The target is a LacI family DNA-binding transcriptional regulator from Pseudonocardiaceae.

Target sequence: MVPTIRTDHTRPVAEVLGHLLDLGHRRIARVSGPTPLLHTQARTAALLEGCTAASIKPTIVEGDYSEEAGAKLTAALLRQPEPPTAILYDNDVMAVAGLAAAAELDIAVPDQLSLVAWDDSTLCRLASPALTTMSVDVHEFGLTVAESVLERIDGVPVTPRWSPTARYIPRGTTAPPPIQASSTRGPR

Starting minibinder sequence: KKKRKELIAETLNMSRDFIDLLGVDKDRLIALLQPVLDNADDDDSREDIIDKFADVIDEFRNR

Modelled complex:
């Protein structure tokens, strides 16, 4: 069956990438969700397309949405010889864990490292600094689903619809990259 | 009543990539949504039913 409620993964990825490029970031990493998931694949394709257009290559590592993956993969990225200056996380839990991992490594957010969470939750608002997010209007999604359910109850053809597009919400975890963004020498 | 649970499930399956993205337990969400449709009065407008339905999804995801 063809999905009657579709999601655009391309525009939100292009939006967040555009913001990071406008800030001056060029070493961008992503901690993704599991690669068998369709939305993980769609976000990867969109990120690679946007990065290719900007003449950069992102570092993408596969997570599993867990706190443990967020912490471990963030630490591994930050220990590379040329660490990223910005990390995108495919969910809020991994991003919050990444923020904590950066703090344990004495890496200042946002001054030395920018972080963006996908999904705006209470965790993101309560984080310190509060996390910059890509936010989806879940109530609007609920309206969309309700309309489709009522069409099915009424026995009428179901209208093709789009789920809400995630939007960039800047908070305290994004800033321009540090002067030392192209160096592997250890700033703190 | 029986058909309504199935219609909710079919609709959520047609948005599966977005449901997976939100990390929502689909079976639990269906269980919360079915009473909205089952308890609707003849006096409830279409818009009232839609608003209640959306409120359940919003509260379920944001709790």
């Amino acid at each position: 069956m063809v999905p009657t409620i579709r999601t655009d993964h391309t525009r939100p990825v292009a939006e967040v990438l555009g913001h990071l490029l406008d800030l001056g970031h060029r070493r961008i990493a992503r901690v993704s969700g599991p690669t068998p998931l369709l939305h993980t694949q769609a976000r990867t394709a969109a990120l690679l397309e946007g990065c290719t257009a900007a003449s950069i290559k992102p570092t993408i590592v596969e997570g599993d949405y867990s706190e443990e993956a967020g912490a471990k993969l963030t630490a591994a990225l930050l220990r590379q010889p040329e660490p990223p200056t910005a990390i995108l996380y495919d969910n809020d839990v991994m991003a919050v864990a990444g923020l904590a991992a950066a703090a344990e490594l004495d890496i200042a957010v946002p001054d030395q490292l920018s972080l963006v969470a996908w999904d705006d939750s209470t965790l993101c608002r309560l984080a310190s600094p509060a996390l910059t997010t890509m936010s989806v209007d879940v109530h609007e999604f609920g309206l969309t689903v309700a309309e489709s359910v009522l069409e099915r109850i009424d026995g009428v053809p179901v209208t093709p619809r789009w789920s809400p597009t995630a939007r960039y919400i800047p908070r305290g975890t994004t800033a321009p990259p540090p002067i030392q963004a192209s160096s592997t020498r250890g700033p703190r | 009543k029986k058909k309504r649970k199935e219609l909710i499930a079919e609709t959520l399956n047609m948005s599966r990539d977005f449901i997976d993205l939100l990390g929502v337990d689909k079976d639990r969400l269906i269980a919360l949504l079915q009473p909205v449709l089952d308890n609707a009065d003849d006096d409830d407008s279409r818009e009232d039913i839609i608003d209640k339905f959306a409120d359940v999804i919003d509260e379920f995801r944001n709790r």

All structures and outcomes here are computed rather than measured, with each effect judged at the interface of a predicted complex.

## Design 1: L7→F

In our computational screen, L7→F is predicted to strengthen binding. In the binder's first helix, leucine and phenylalanine both rest against target R152 and I153, and binder E10 now adds close contact with R152 to its salt bridge. The broader ring probably covers the isoleucine and the arginine's aliphatic stem more fully. This design becomes the current lead.

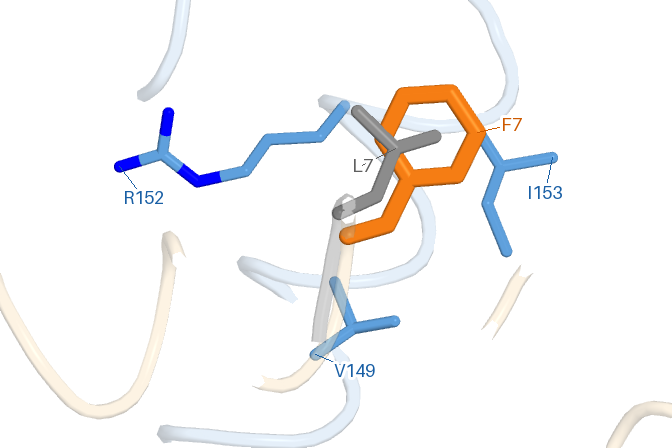
L7→F beside target V149, R152 and I153, with the old side chain in gray, the new one in orange and the target's residues in blue. Each close-up shows one of several predicted models, with close polar atoms joined by dashes; the description keeps to bonds found in a majority of the models.

## Design 2: F18→K

The F18→K variant's predicted affinity is far lower than the current lead's. F18, further along the first helix, nestles among target T7, V136, F141, S163 and P164. With lysine, the binder cannot be placed reliably on the target. A flexible, charged chain is presumably a poor replacement for a ring in this largely nonpolar site, and F18 stays.

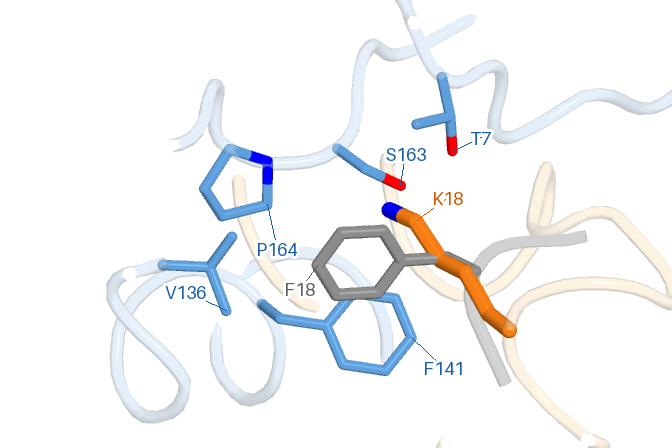
F18→K laid onto the earlier design's pose, with target T7, V136, F141, S163 and P164.

## Design 3: L21→E

If L21→E is tested, it is expected to come out ahead of the current lead. Leucine at this first-helix position touches only target H39. Glutamate preserves that contact and forms a salt bridge with target R43, suggesting that this spot rewards a side chain able to engage its polar neighbors. E21 is carried forward.

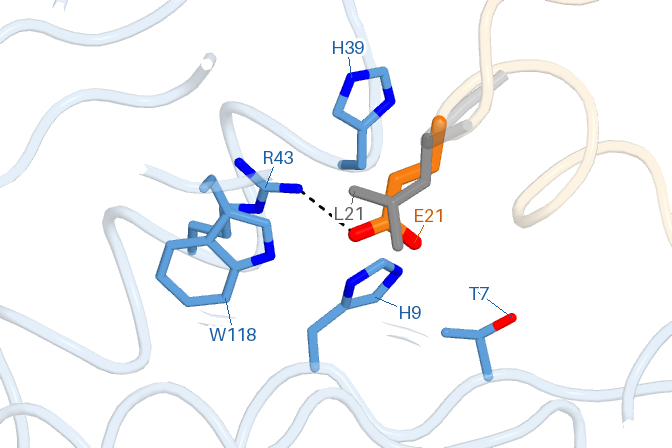
L21→E with target T7, H9, H39, R43 and W118.

## Design 4: F53→L

The binder bearing F53→L is expected to hold the target less well than the current lead. From the third helix, F53 spans target V145, A146 and V149, whereas leucine reaches only A146. Binder E21 draws closer to target R43, but the hydrogen bond from binder T11 to target R152 disappears, and binder I50 loses target L143. Leucine seems too short to cover this patch, so F53 is retained.

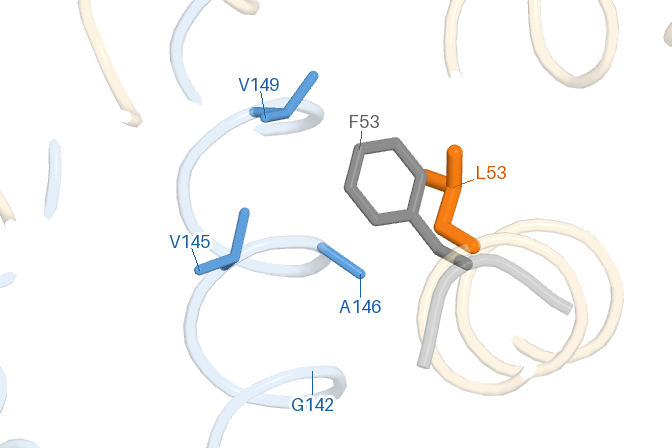
F53→L with target G142, V145, A146 and V149.

## Design 5: F18→Q/D58→E

The F18→Q/D58→E variant is predicted to show weaker binding than the current lead. Glutamine stays against target F141 and hydrogen-bonds to target T7, but gives up the ring's contacts with V136, S163 and P164. In the third helix, E58 touches target H139 just as aspartate does. The lost nonpolar contact is the likelier cause, though the substitutions are not separated here. Neither is kept.

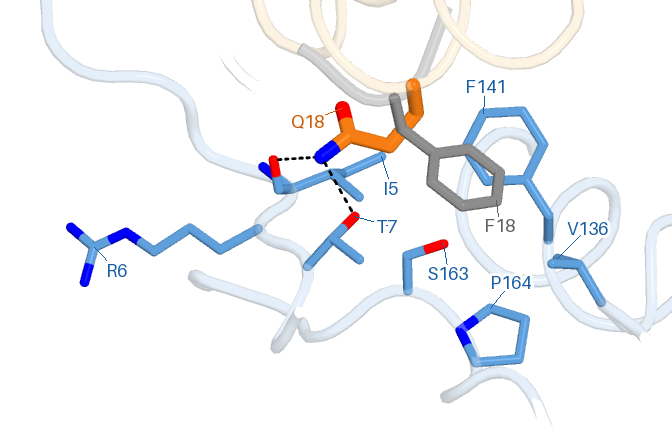
F18→Q with target I5, T7, V136, F141, S163 and P164.

## Design 6: F18→L/L22→K

With F18→L/L22→K, predicted binding suffers badly. In the current lead, both binder residues lean on target F141, while the variant yields no dependable bound arrangement. Shrinking one side chain and charging the other may undo the hydrophobic cluster around that ring, but the cost of each is unknown. Both are discarded.

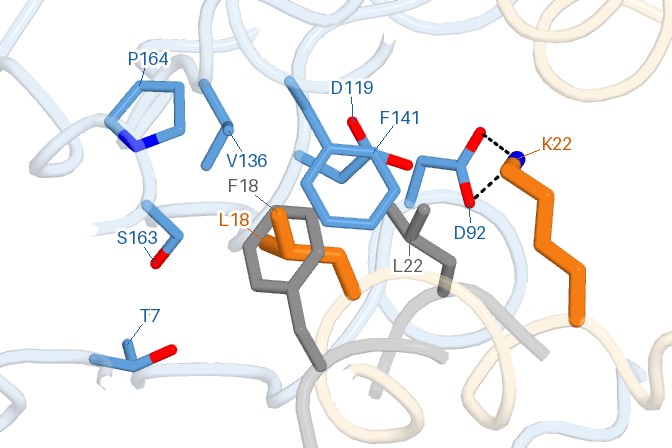
F18→L/L22→K with target T7, D119, V136, F141, S163 and P164.

## Design 7: M14→N/R46→V/I57→Y

Our screen predicts that M14→N/R46→V/I57→Y greatly weakens binding. In the current lead, first-helix M14 lies along target M1, P3 and T4 and shares a backbone hydrogen bond with I5. In the third helix, R46 forms salt bridges with target E147 and D154 and touches L150, while I57 sits against target G142 and V145.

The variant's position on the target is uncertain. Lost nonpolar contact, lost charge pairing or crowding by tyrosine could each contribute, and none of the substitutions is adopted.

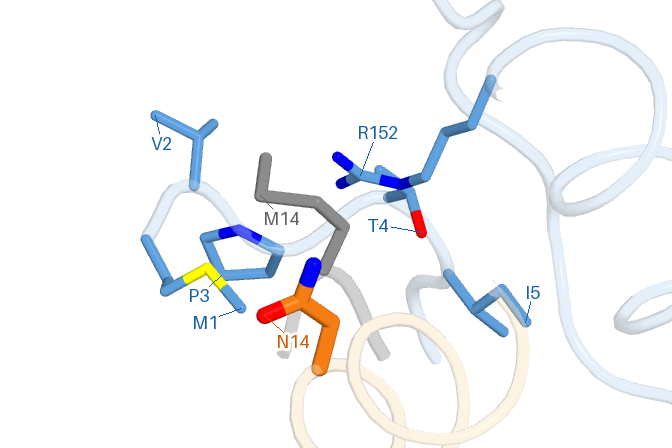
M14→N with target M1, V2, P3, T4, I5 and R152.

## Design 8: F53→M

The F53→M variant's computed affinity is about the same as the current lead's. Methionine loses target V145 but holds both A146 and V149, the latter being beyond leucine's reach. Binder E21 again moves closer to target R43. Together, the variants suggest that position 53 needs hydrophobic length more than aromaticity. With no clear gain, F53 remains.

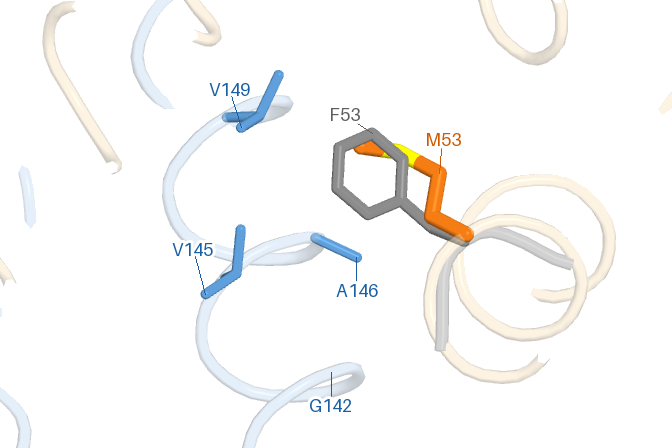
F53→M with target G142, V145, A146 and V149.

## Design 9: T11→Q/F18→R

If T11→Q/F18→R is tested, it is expected to fall far behind the current lead. First-helix T11 fits against target V145, S148 and V149 and hydrogen-bonds to R152. The substitutions put a longer polar chain there and a charge in the nonpolar site of binder F18, and no trustworthy complex emerges. The lysine result makes arginine a plausible culprit, although glutamine may also contribute. The current lead stands.

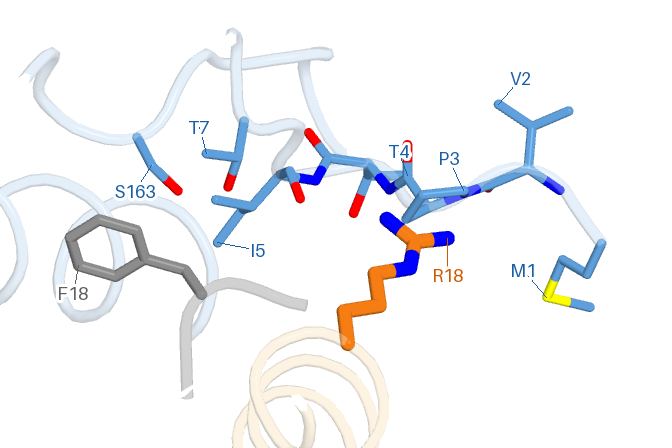
F18→R laid onto the earlier design's pose, with target P3, T4, I5, T7 and S163.

## Design 10: G23→Q

The binder bearing G23→Q is predicted to stick to the target better than the current lead. Glycine, in the loop after the first helix, makes no lasting contact, whereas glutamine reaches target Y65. Nearby, binder E21 gains a hydrogen bond to target W118, and binder L22 meets target V138. The new side chain appears to extend the interface and help settle its neighbors. Q23 joins the current lead.

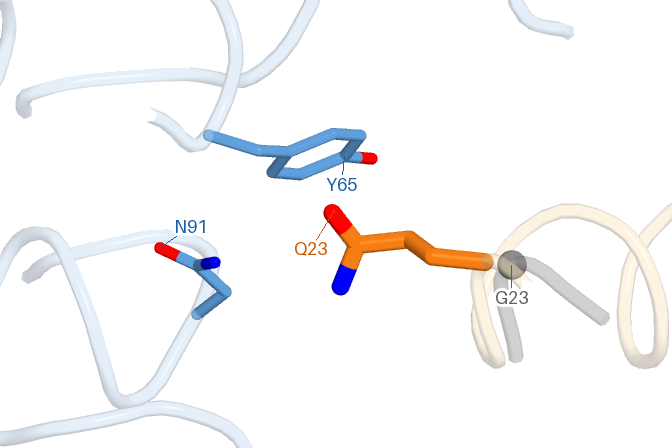
G23→Q with target Y65 and N91.

## Design 11: E10→G/F18→P

The E10→G/F18→P variant is expected to bind much more weakly than the current lead. Glycine removes the first helix's salt bridge to target R152, leaving only a glancing contact. Proline touches target I5 and F141 but misses V136, S163 and P164.

Binder D17 picks up target L38 and H39, yet binder T11 and L12 lose target V145, and binder M14 loses its backbone bond to target I5. Glycine and proline both tend to destabilize helices, which may explain such widespread change. Neither is retained.

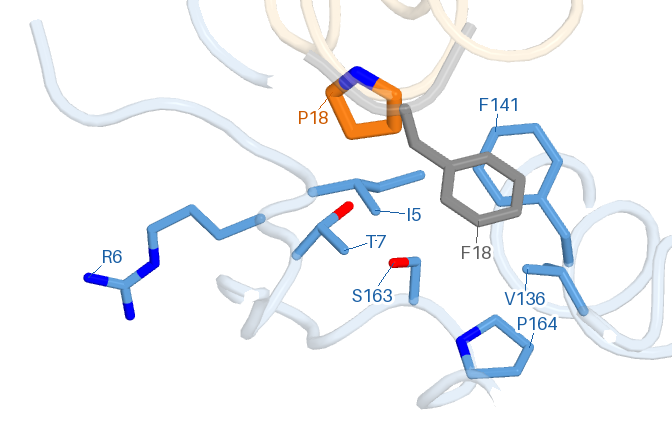
F18→P with target I5, T7, V136, F141, S163 and P164.

## Design 12: S15→A

On substituting S15→A, modelled binding drops sharply. Serine sits in the first helix against target I5 and F141, and the alanine variant has no reliable placement on the target. These contacts do not explain so large an effect from removing a hydroxyl group. S15 is kept.

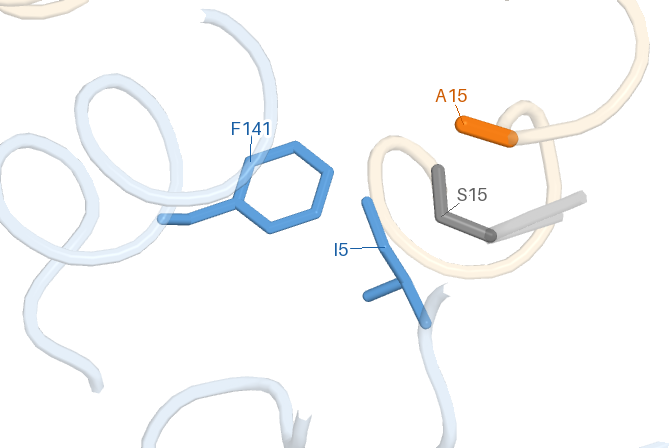
S15→A laid onto the earlier design's pose, with target I5 and F141.

## Design 13: Q34→D/D58→L

In the screen, Q34→D/D58→L is predicted to improve binding. Position 34, in the second helix, makes no steady target contact with either residue. L58 keeps target H139 and adds V138, a natural partner for a nonpolar side chain. Elsewhere, binder L37 gains target V149, while binder L22 loses target F141. Leucine offers the more direct explanation, but an indirect effect of D34 cannot be excluded. Both are carried forward.

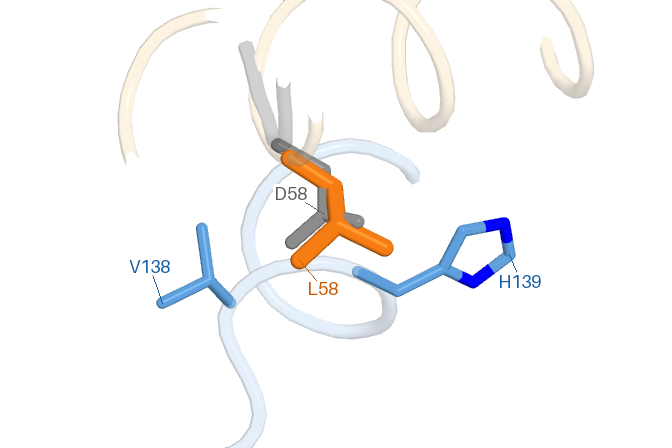
D58→L with target V138 and H139.

## Design 14: F18→K

In this later background, the F18→K variant's predicted affinity is lower than the current lead's. This time the binder can be placed, with lysine against target T7 and F141 but away from V136, S163 and P164. Binder D17 also loses its hydrogen bonds to target T7, and scattered new contacts with target H9, R43 and S148 do not appear to compensate. As with glutamine and proline, touching F141 seems insufficient when the rest of the site is left uncovered. F18 stays.

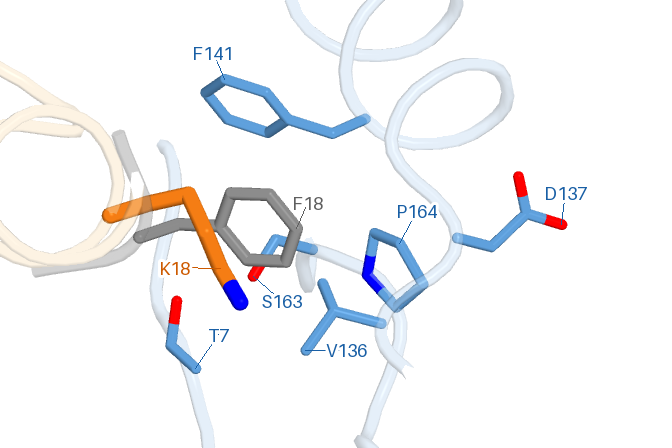
F18→K with target T7, V136, D137, F141, S163 and P164.

## Design 15: T11→V/E21→Q/R61→Y

If T11→V/E21→Q/R61→Y is tested, it is expected to outperform the current lead. Valine gives up threonine's hydrogen bond to target R152, but keeps V145 and V149 and adds S148, suiting this mostly nonpolar stretch. Q21 retains target H39 and W118 and replaces the R43 salt bridge with a hydrogen bond, so polarity may suffice there without charge. In the third helix, Y61 stays against target V138 but loses arginine's salt bridge to D119.

Binder Q23 also reaches target N91, and binder M14 shifts from target M1 and P3 toward I5 and V158. No single substitution can be credited, and all three are kept.

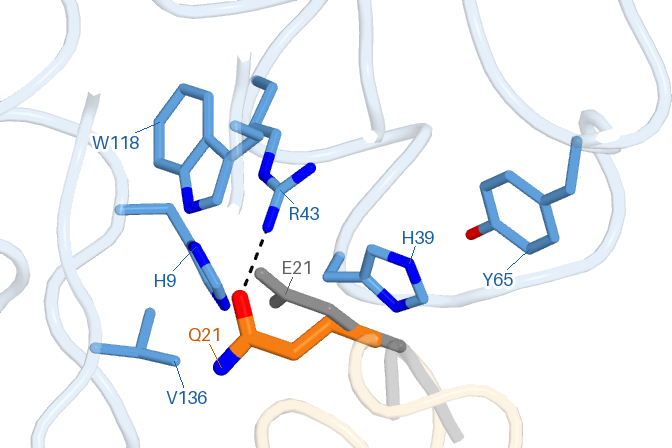
E21→Q with target H9, H39, R43, Y65, W118 and V136.

## What the predictions favor

Design 15 is the best overall, with a confidently modelled interface and far better predicted binding than the start. It carries L7→F/T11→V/L21→Q/G23→Q/Q34→D/D58→L/R61→Y.

Final sequence: KKKRKEFIAEVLNMSRDFIDQLQVDKDRLIALLDPVLDNADDDDSREDIIDKFADVILEFYNR

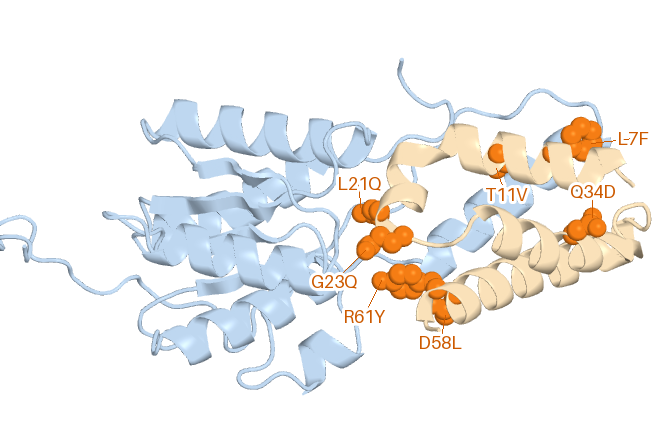
The final complex, with the target in pale blue, the binder in pale orange and the side chains that differ from the start as orange spheres.

The predictions favor nonpolar coverage of the target helix running from V138 to I153. Binder F7, V11, I50, L58 and Y61 all contribute, although only F7 is supported by a single substitution. Position 53 prefers a hydrophobic side chain long enough to reach target V149, such as phenylalanine or methionine. Binder F18 appears to anchor the interface among target V136, F141, S163 and P164, since every design that replaces it falls behind.

Polar side chains are favored at binder position 21, facing target H39, R43 and W118, and at position 23, where the final glutamine touches target Y65 and hydrogen-bonds to N91 and D119. The final model also retains the salt bridge from binder E10 to target R152 and the hydrogen bonds from binder M14 and D17 to the target's N-terminal segment.

The predictions argue against replacing F18, especially with a charged residue, shortening position 53 to leucine, or changing S15 to alanine. Glycine and proline within the first helix also look risky, though that evidence comes only from a combined change.